# Side-chain swaps in a nanobody against a Lactobacillus UbiC-associated domain

The target was a UbiC transcription regulator-associated domain-containing protein from Lactobacillus, modelled with this sequence: MRENDPVYEIIRLRLLNDEPLVIEHTYMPVSQVPALSKRILEGSIYSYLHKKLHIKFGGVFRRIKADLPDKYDRQYLGANESTPILEIEQIVWTNSGVNLEYSRSRNL

The starting binder was a nanobody (VHH): EVQLVESGGGVVQPGGSLRLSCAASGFTLSEELMYWYRQAAGIERELIASILRSGGTRYADSVKGRFTISRDNSENTMYLQMNSLRAEDTGLYYCVKLSVRGGSALLADKVWGQGTLVTVSS

Co-folded model of the target and the binder:
Amino acid sequence: MRENDPVYEIIRLRLLNDEPLVIEHTYMPVSQVPALSKRILEGSIYSYLHKKLHIKFGGVFRRIKADLPDKYDRQYLGANESTPILEIEQIVWTNSGVNLEYSRSRNL
Amino acid sequence: EVQLVESGGGVVQPGGSLRLSCAASGFTLSEELMYWYRQAAGIERELIASILRSGGTRYADSVKGRFTISRDNSENTMYLQMNSLRAEDTGLYYCVKLSVRGGSALLADKVWGQGTLVTVSS
Repeated sequence: MRENDPVYEIIRLRLLNDEPLVIEHTYMPVSQVPALSKRILEGSIYSYLHKKLHIKFGGVFRRIKADLPDKYDRQYLGANESTPILEIEQIVWTNSGVNLEYSRSRNL
Repeated sequence: EVQLVESGGGVVQPGGSLRLSCAASGFTLSEELMYWYRQAAGIERELIASILRSGGTRYADSVKGRFTISRDNSENTMYLQMNSLRAEDTGLYYCVKLSVRGGSALLADKVWGQGTLVTVSS
């Protein structure tokens, strides 16, 4: 994203069987995702992008690495100092080449 | 209307104990993720303890072994038992609710109490 473009910052915990397993940091440009609301965030953001905003996706880049837990992984996910963490970094763009999302998820 | 009211703060000597309470209204405490945060003067709020809907507990390293989070579902109240208190435990202690919807929770959607002051000094 360009330096002066406003962005939403979205931080999510994702749970399975009532256990937090993923902490996800997502950045999306306000100009490309207008009127992003709490209700949309509680549902599927990509369904909103596709069905309501009619966004055409161009591609995705992902980097995947293994890591040790940081402070937030220990606190929110319950990881201990040696628990392996899978980090997925992601960039998504539209078919016209405009950046739509930058995200990092940290997975148990 | 969702409300969280902390109580039980006070002045205590190093090595002493306090029990904080968080009375919840407008929601069922056991159905949400619940946290204790603290804030010393001039620093960011620190997440120190959590209790999952299942009852599982998590602690920051700085308090592990000394603090215990618990809840009483019949009173809709969460507690923080603080033992072996140290000067660095001084600060405002906040009760925090985080709603879970569709298997996820937005961290920006935390609901905060007003805080209760804990002072550890001789």

The site spanned target strands (I11 to L15, E19 and P20), a loop carrying D18, and helical patches around K38 to E42 and Y76. The nanobody's CDR3 paired backbone to backbone with target I11, L13 and L15, CDR2 faced the target's acidic D18 and E19, and CDR1 and the framework met target Y76. Numbering is sequential along each chain and follows no antibody scheme.

All structures and effects on binding described here came from a prediction model, not from experiments.

## 1. V100L

Predicted binding of V100L was about equal to that of the starting design, which remained the reference. Valine and leucine at this CDR3 position both rested against target L15, so the extra carbon found no new partner.

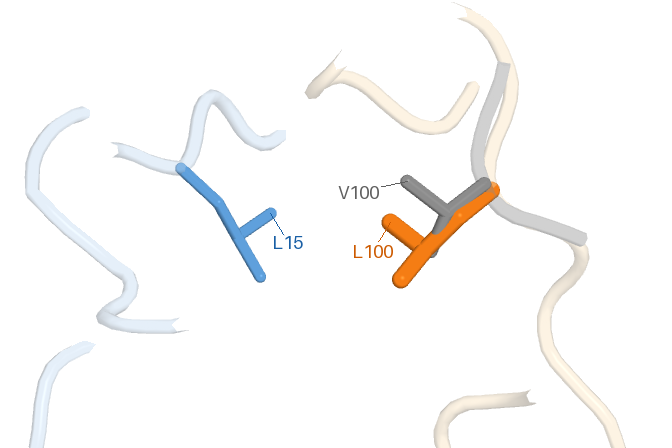
V100L beside target L15, with the old side chain gray, the new one orange and the target residue blue. Dashes in these pictures mark polar contacts in a single prediction; the text follows the consensus of the predictions, so the two can differ.

## 2. L33A and A105V

Together, L33A and A105V were predicted to impair binding severely. In CDR1, L33 had grazed target L13 and L15, whereas A33 lay against target D18. In CDR3, V105 kept the backbone hydrogen bond to target L13. The nanobody shifted, however, losing contacts with target P20, Q75 and Y76 while forming others. Either swap could have displaced it.

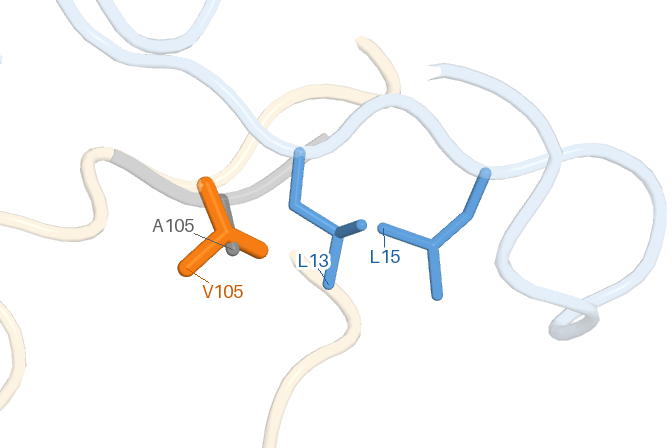
A105V with target L13 and L15.

## 3. R53Y and D109H

With R53Y and D109H, predicted affinity decreased sharply. The swaps removed two salt bridges, from R53 in CDR2 to target D18 and from D109 in CDR3 to target K38. The mutant could not be placed reliably, leaving its contacts, and each swap's share of the loss, unknown.

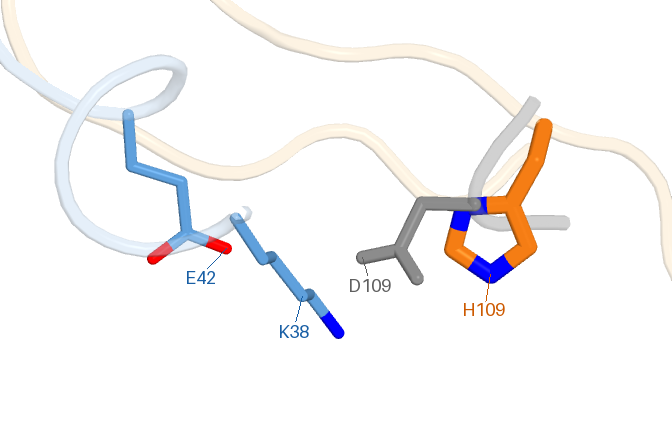
D109H with target K38 and E42.

## 4. R53Y and L107V

The mutant combining R53Y with L107V was far inferior by the score. In the reference, R53 paired with target D18, and L107 in CDR3 nestled against target I11, L13 and Y76. Valine may have been too short for that hydrophobic patch, but no dependable pose emerged to support this.

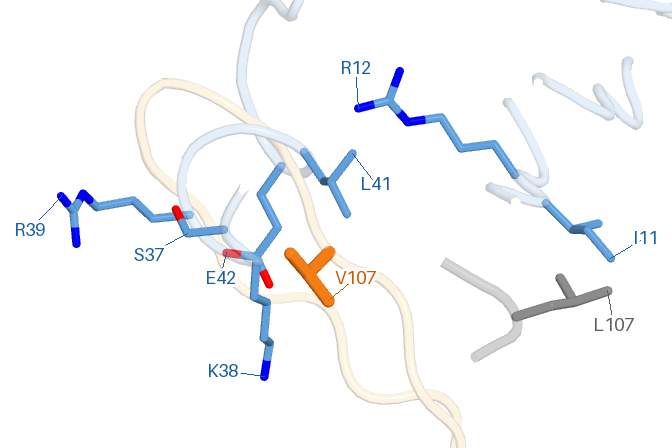
L107V laid onto the reference pose, near target I11, R12, K38, L41 and E42.

## 5. L107G

Predicted binding was much weaker with L107G alone. Glycine preserved the backbone hydrogen bond to target I11 but gave up the packing against target I11, L13 and Y76. The leucine side chain therefore seemed important, although glycine's flexibility may have added to the cost.

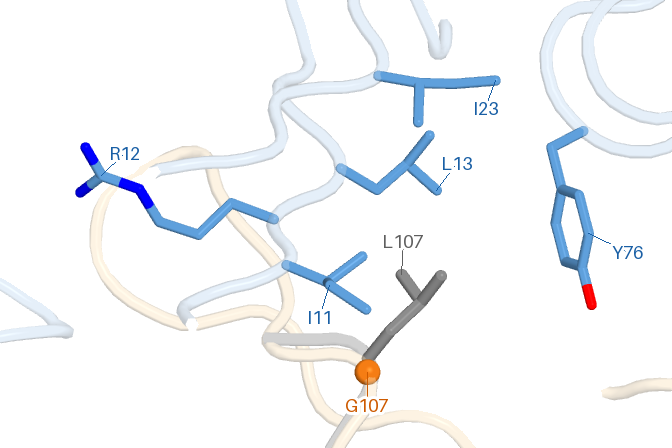
L107G among target I11, R12, L13, I23 and Y76.

## 6. R53S and L107V

Pairing R53S with L107V greatly decreased predicted affinity, and the pose was again uncertain. Serine could not replace the salt bridge to target D18, and valine offered less surface to target I11, L13 and Y76. Every mutant that shortened L107 had fared badly, which cast suspicion on valine without clearing serine.

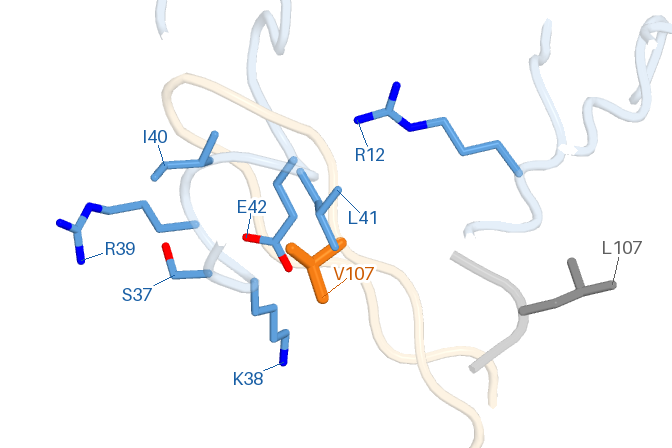
L107V superimposed on the reference pose, near target R12, K38, L41 and E42.

## 7. G103A

G103A left predicted affinity essentially unchanged and was not kept. Both residues made the same backbone hydrogen bond from CDR3 to target L15, and the added methyl group was apparently accommodated without contributing.

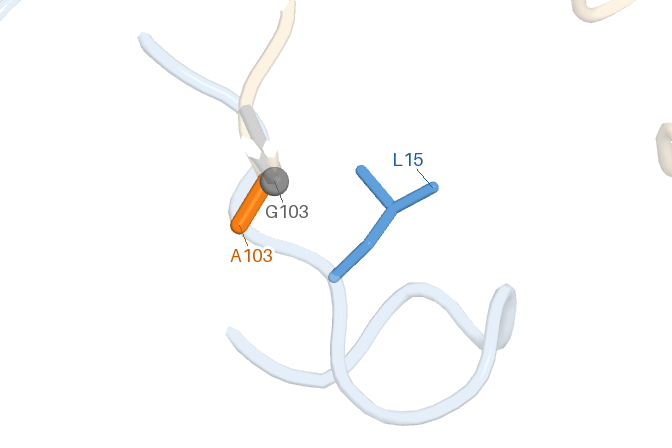
G103A beside target L15.

## 8. S104I

S104I was predicted to improve binding, and this mutant became the reference. The CDR3 serine had lain against target R14. Isoleucine instead reached target R12 and E42, and binder L106 also gained contact with E42. Charged side chains have hydrocarbon stems, which plausibly suited a larger nonpolar neighbour.

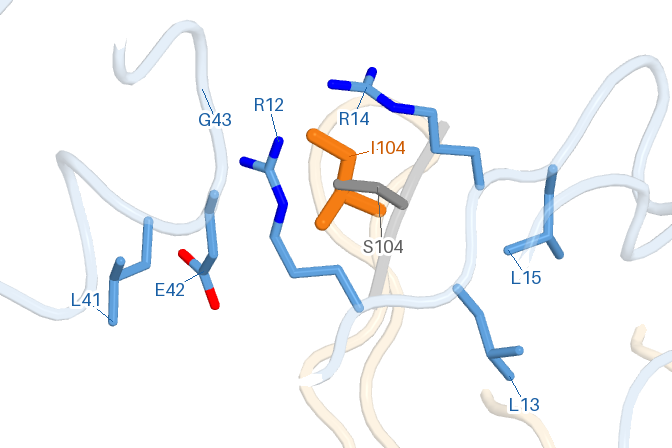
S104I with target R12, R14, L41, E42 and G43.

## 9. L52E and R53H

The CDR2 swaps L52E and R53H gave weaker predicted binding. L52 had touched target P20, whereas E52 brought a negative charge close to target D18. H53 made a backbone hydrogen bond to that aspartate but lacked the salt bridge. Exchanging attraction for repulsion probably hurt, though framework contacts also rearranged.

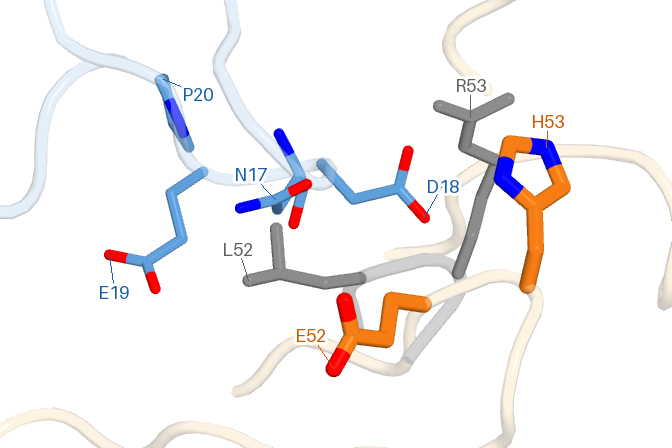
L52E and R53H with target N17, D18, E19 and P20.

## 10. L52F and G102N

Predicted affinity increased with L52F and G102N, and both joined S104I in the reference. F52 retained leucine's contact with target P20 and extended to target Y76 and L77. In CDR3, where G102 had no steady partner, asparagine hydrogen-bonded to the backbone of target E42. Binder S50 and S54 gained contacts too. Either swap, or both, could explain the improvement.

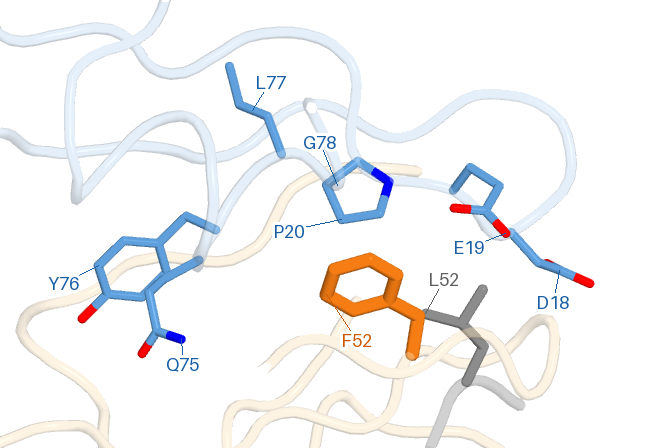
L52F with target D18 to P20 and Q75 to G78.

## 11. I104W and D109K

The I104W and D109K mutant had far weaker predicted binding. Tryptophan kept isoleucine's contacts with target R12, E42 and G43 and added R14 and E24. K109 lost the salt bridge to target K38 and found no stable replacement, while binder F52 parted from target Y76 and L77. Charge reversal was a plausible cause, but tryptophan's bulk could not be excluded.

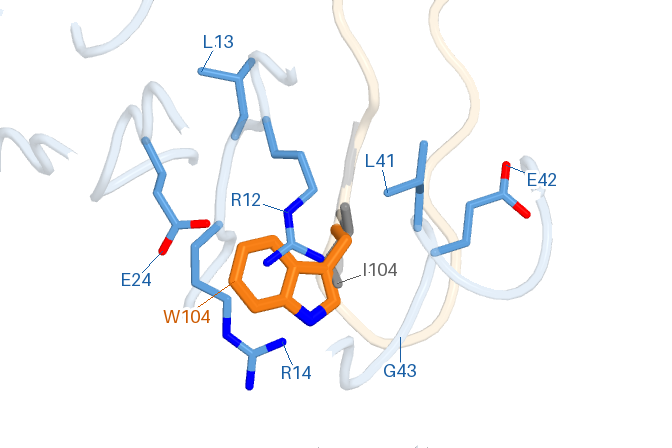
I104W with target R12, R14, E24, E42 and G43.

## 12. R53D and G103N

R53D with G103N was inferior by the score. N103 maintained the backbone bond to target L15 and also packed against it. D53 replaced the salt bridge to target D18 with a like-charge encounter, chemically the likelier liability. A framework salt bridge from D61 to target R74 also disappeared.

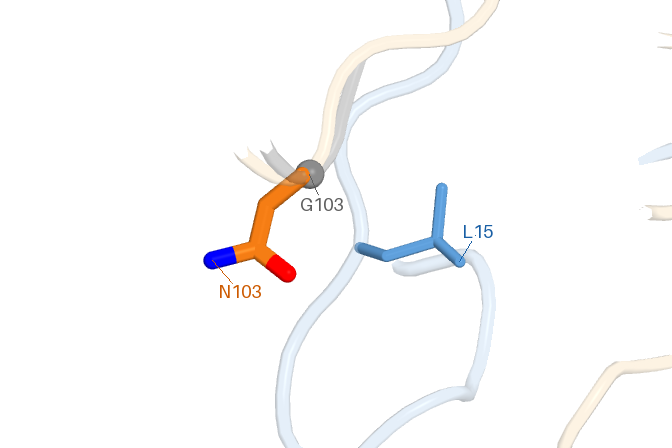
G103N beside target L15.

## 13. S54D and R101L

Predicted affinity decreased when S54D accompanied R101L. In CDR2, S54 had touched and hydrogen-bonded to target D18 and E19. Aspartate lost these contacts and set its charge near E19. In CDR3, leucine leaned on target E42 as arginine had in the reference. The contacts thus pointed toward S54D, although the bridge from binder D61 to target R74 was again lost.

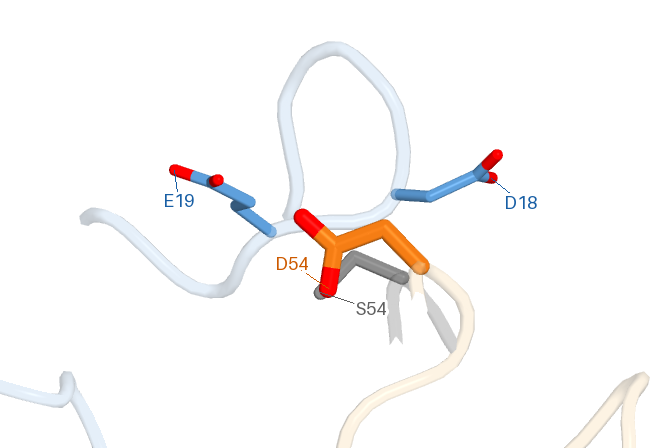
S54D with target D18 and E19.

## 14. S54N

On its own, S54N was predicted to impair binding. Asparagine still hydrogen-bonded to target E19 but lost serine's backbone pairing with target D18, and binder F52 withdrew from target Y76 and L77. Since even a neutral replacement was costly, serine's small size probably mattered.

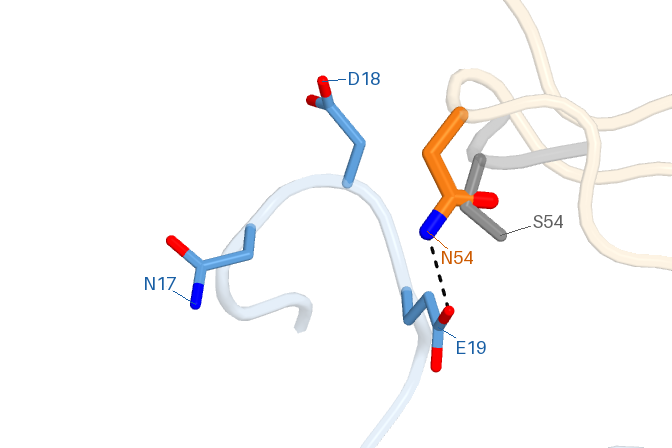
S54N with target N17, D18 and E19.

## 15. G103N

G103N alone was comparable to the reference by the score and was not adopted. It kept glycine's backbone bond to target L15 and added packing there, without evident benefit. This implicated R53D in the decline of mutant 12.

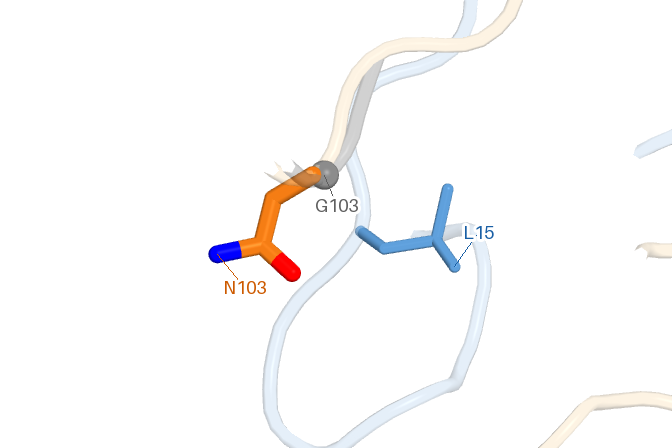
The single swap G103N with target L15.

## 16. Y35R and L98F

Predicted binding was stronger with Y35R and L98F, and both entered the reference. In CDR1, arginine kept tyrosine's contact with target Y76 and added a hydrogen bond to its backbone. In CDR3, L98 had only brushed target L13, whereas phenylalanine packed against both L13 and Y76.

The framework adjusted as well. Binder Y37 moved its hydrogen bond from target Y76 to the Q75 backbone, binder L47 left Y76, and binder E44 formed a salt bridge with target R74. Fuller hydrophobic packing and new polar bonds may both have helped, but the swaps were not tested separately.

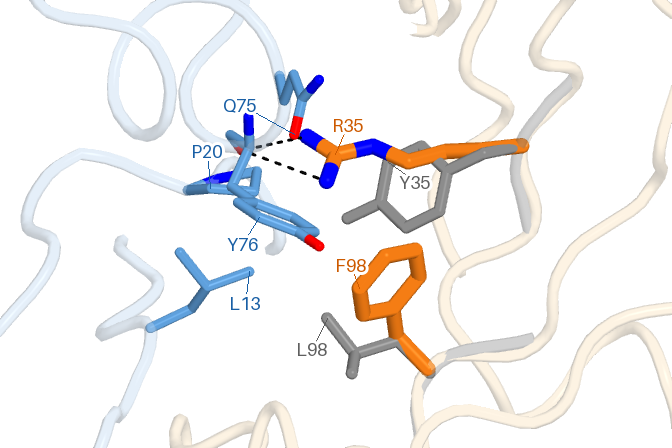
Y35R and L98F with target L13, P20, Q75 and Y76, the old binder laid onto the new pose.

## 17. F52Y and R53K

F52Y with R53K made little difference to predicted affinity, so the reference stood. Tyrosine covered target D18, E19 and P20 as phenylalanine had. Lysine scarcely reached D18, and binder F98 and L107 lost their packing on target L13. The contacts did not explain why these losses were tolerated, but the R53 salt bridge appeared dispensable here.

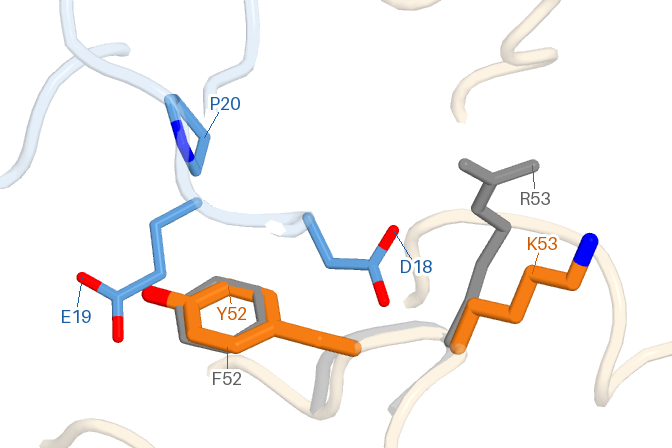
F52Y and R53K with target D18, E19 and P20.

## The best design and what the site favored

Mutant 16, carrying Y35R, L52F, L98F, G102N and S104I, was best overall, with a confidently modelled interface and far stronger predicted binding than the start.

Its sequence was: EVQLVESGGGVVQPGGSLRLSCAASGFTLSEELMRWYRQAAGIERELIASIFRSGGTRYADSVKGRFTISRDNSENTMYLQMNSLRAEDTGLYYCVKFSVRNGIALLADKVWGQGTLVTVSS

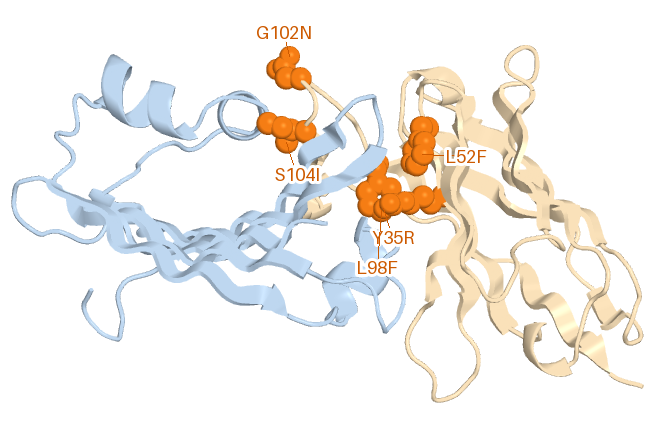
The final complex, with the target pale blue, the binder pale orange and side chains that differ from the start as orange spheres.

The predictions favored a CDR3 whose backbone paired with the target strand through positions 103, 105 and 107. Around that pairing they favored nonpolar side chains, most clearly leucine at 107 against target I11, L13 and Y76, and isoleucine at 104 against target R12 and E42. Binder F52 with N102, and R35 with F98, were favored as pairs, each combining aromatic packing with a hydrogen bond to the target backbone.

Facing target D18 and E19, the preferred designs kept a positive residue at 53 and a small serine at 54, and facing target K38 they kept aspartate at 109. Modest enlargement at binder 100 or 103 brought no predicted gain. The predictions argued against shortening L107, enlarging S54 or combining L33A with A105V and, on evidence from double mutants only, against acidic residues at 52 to 54 or replacing D109.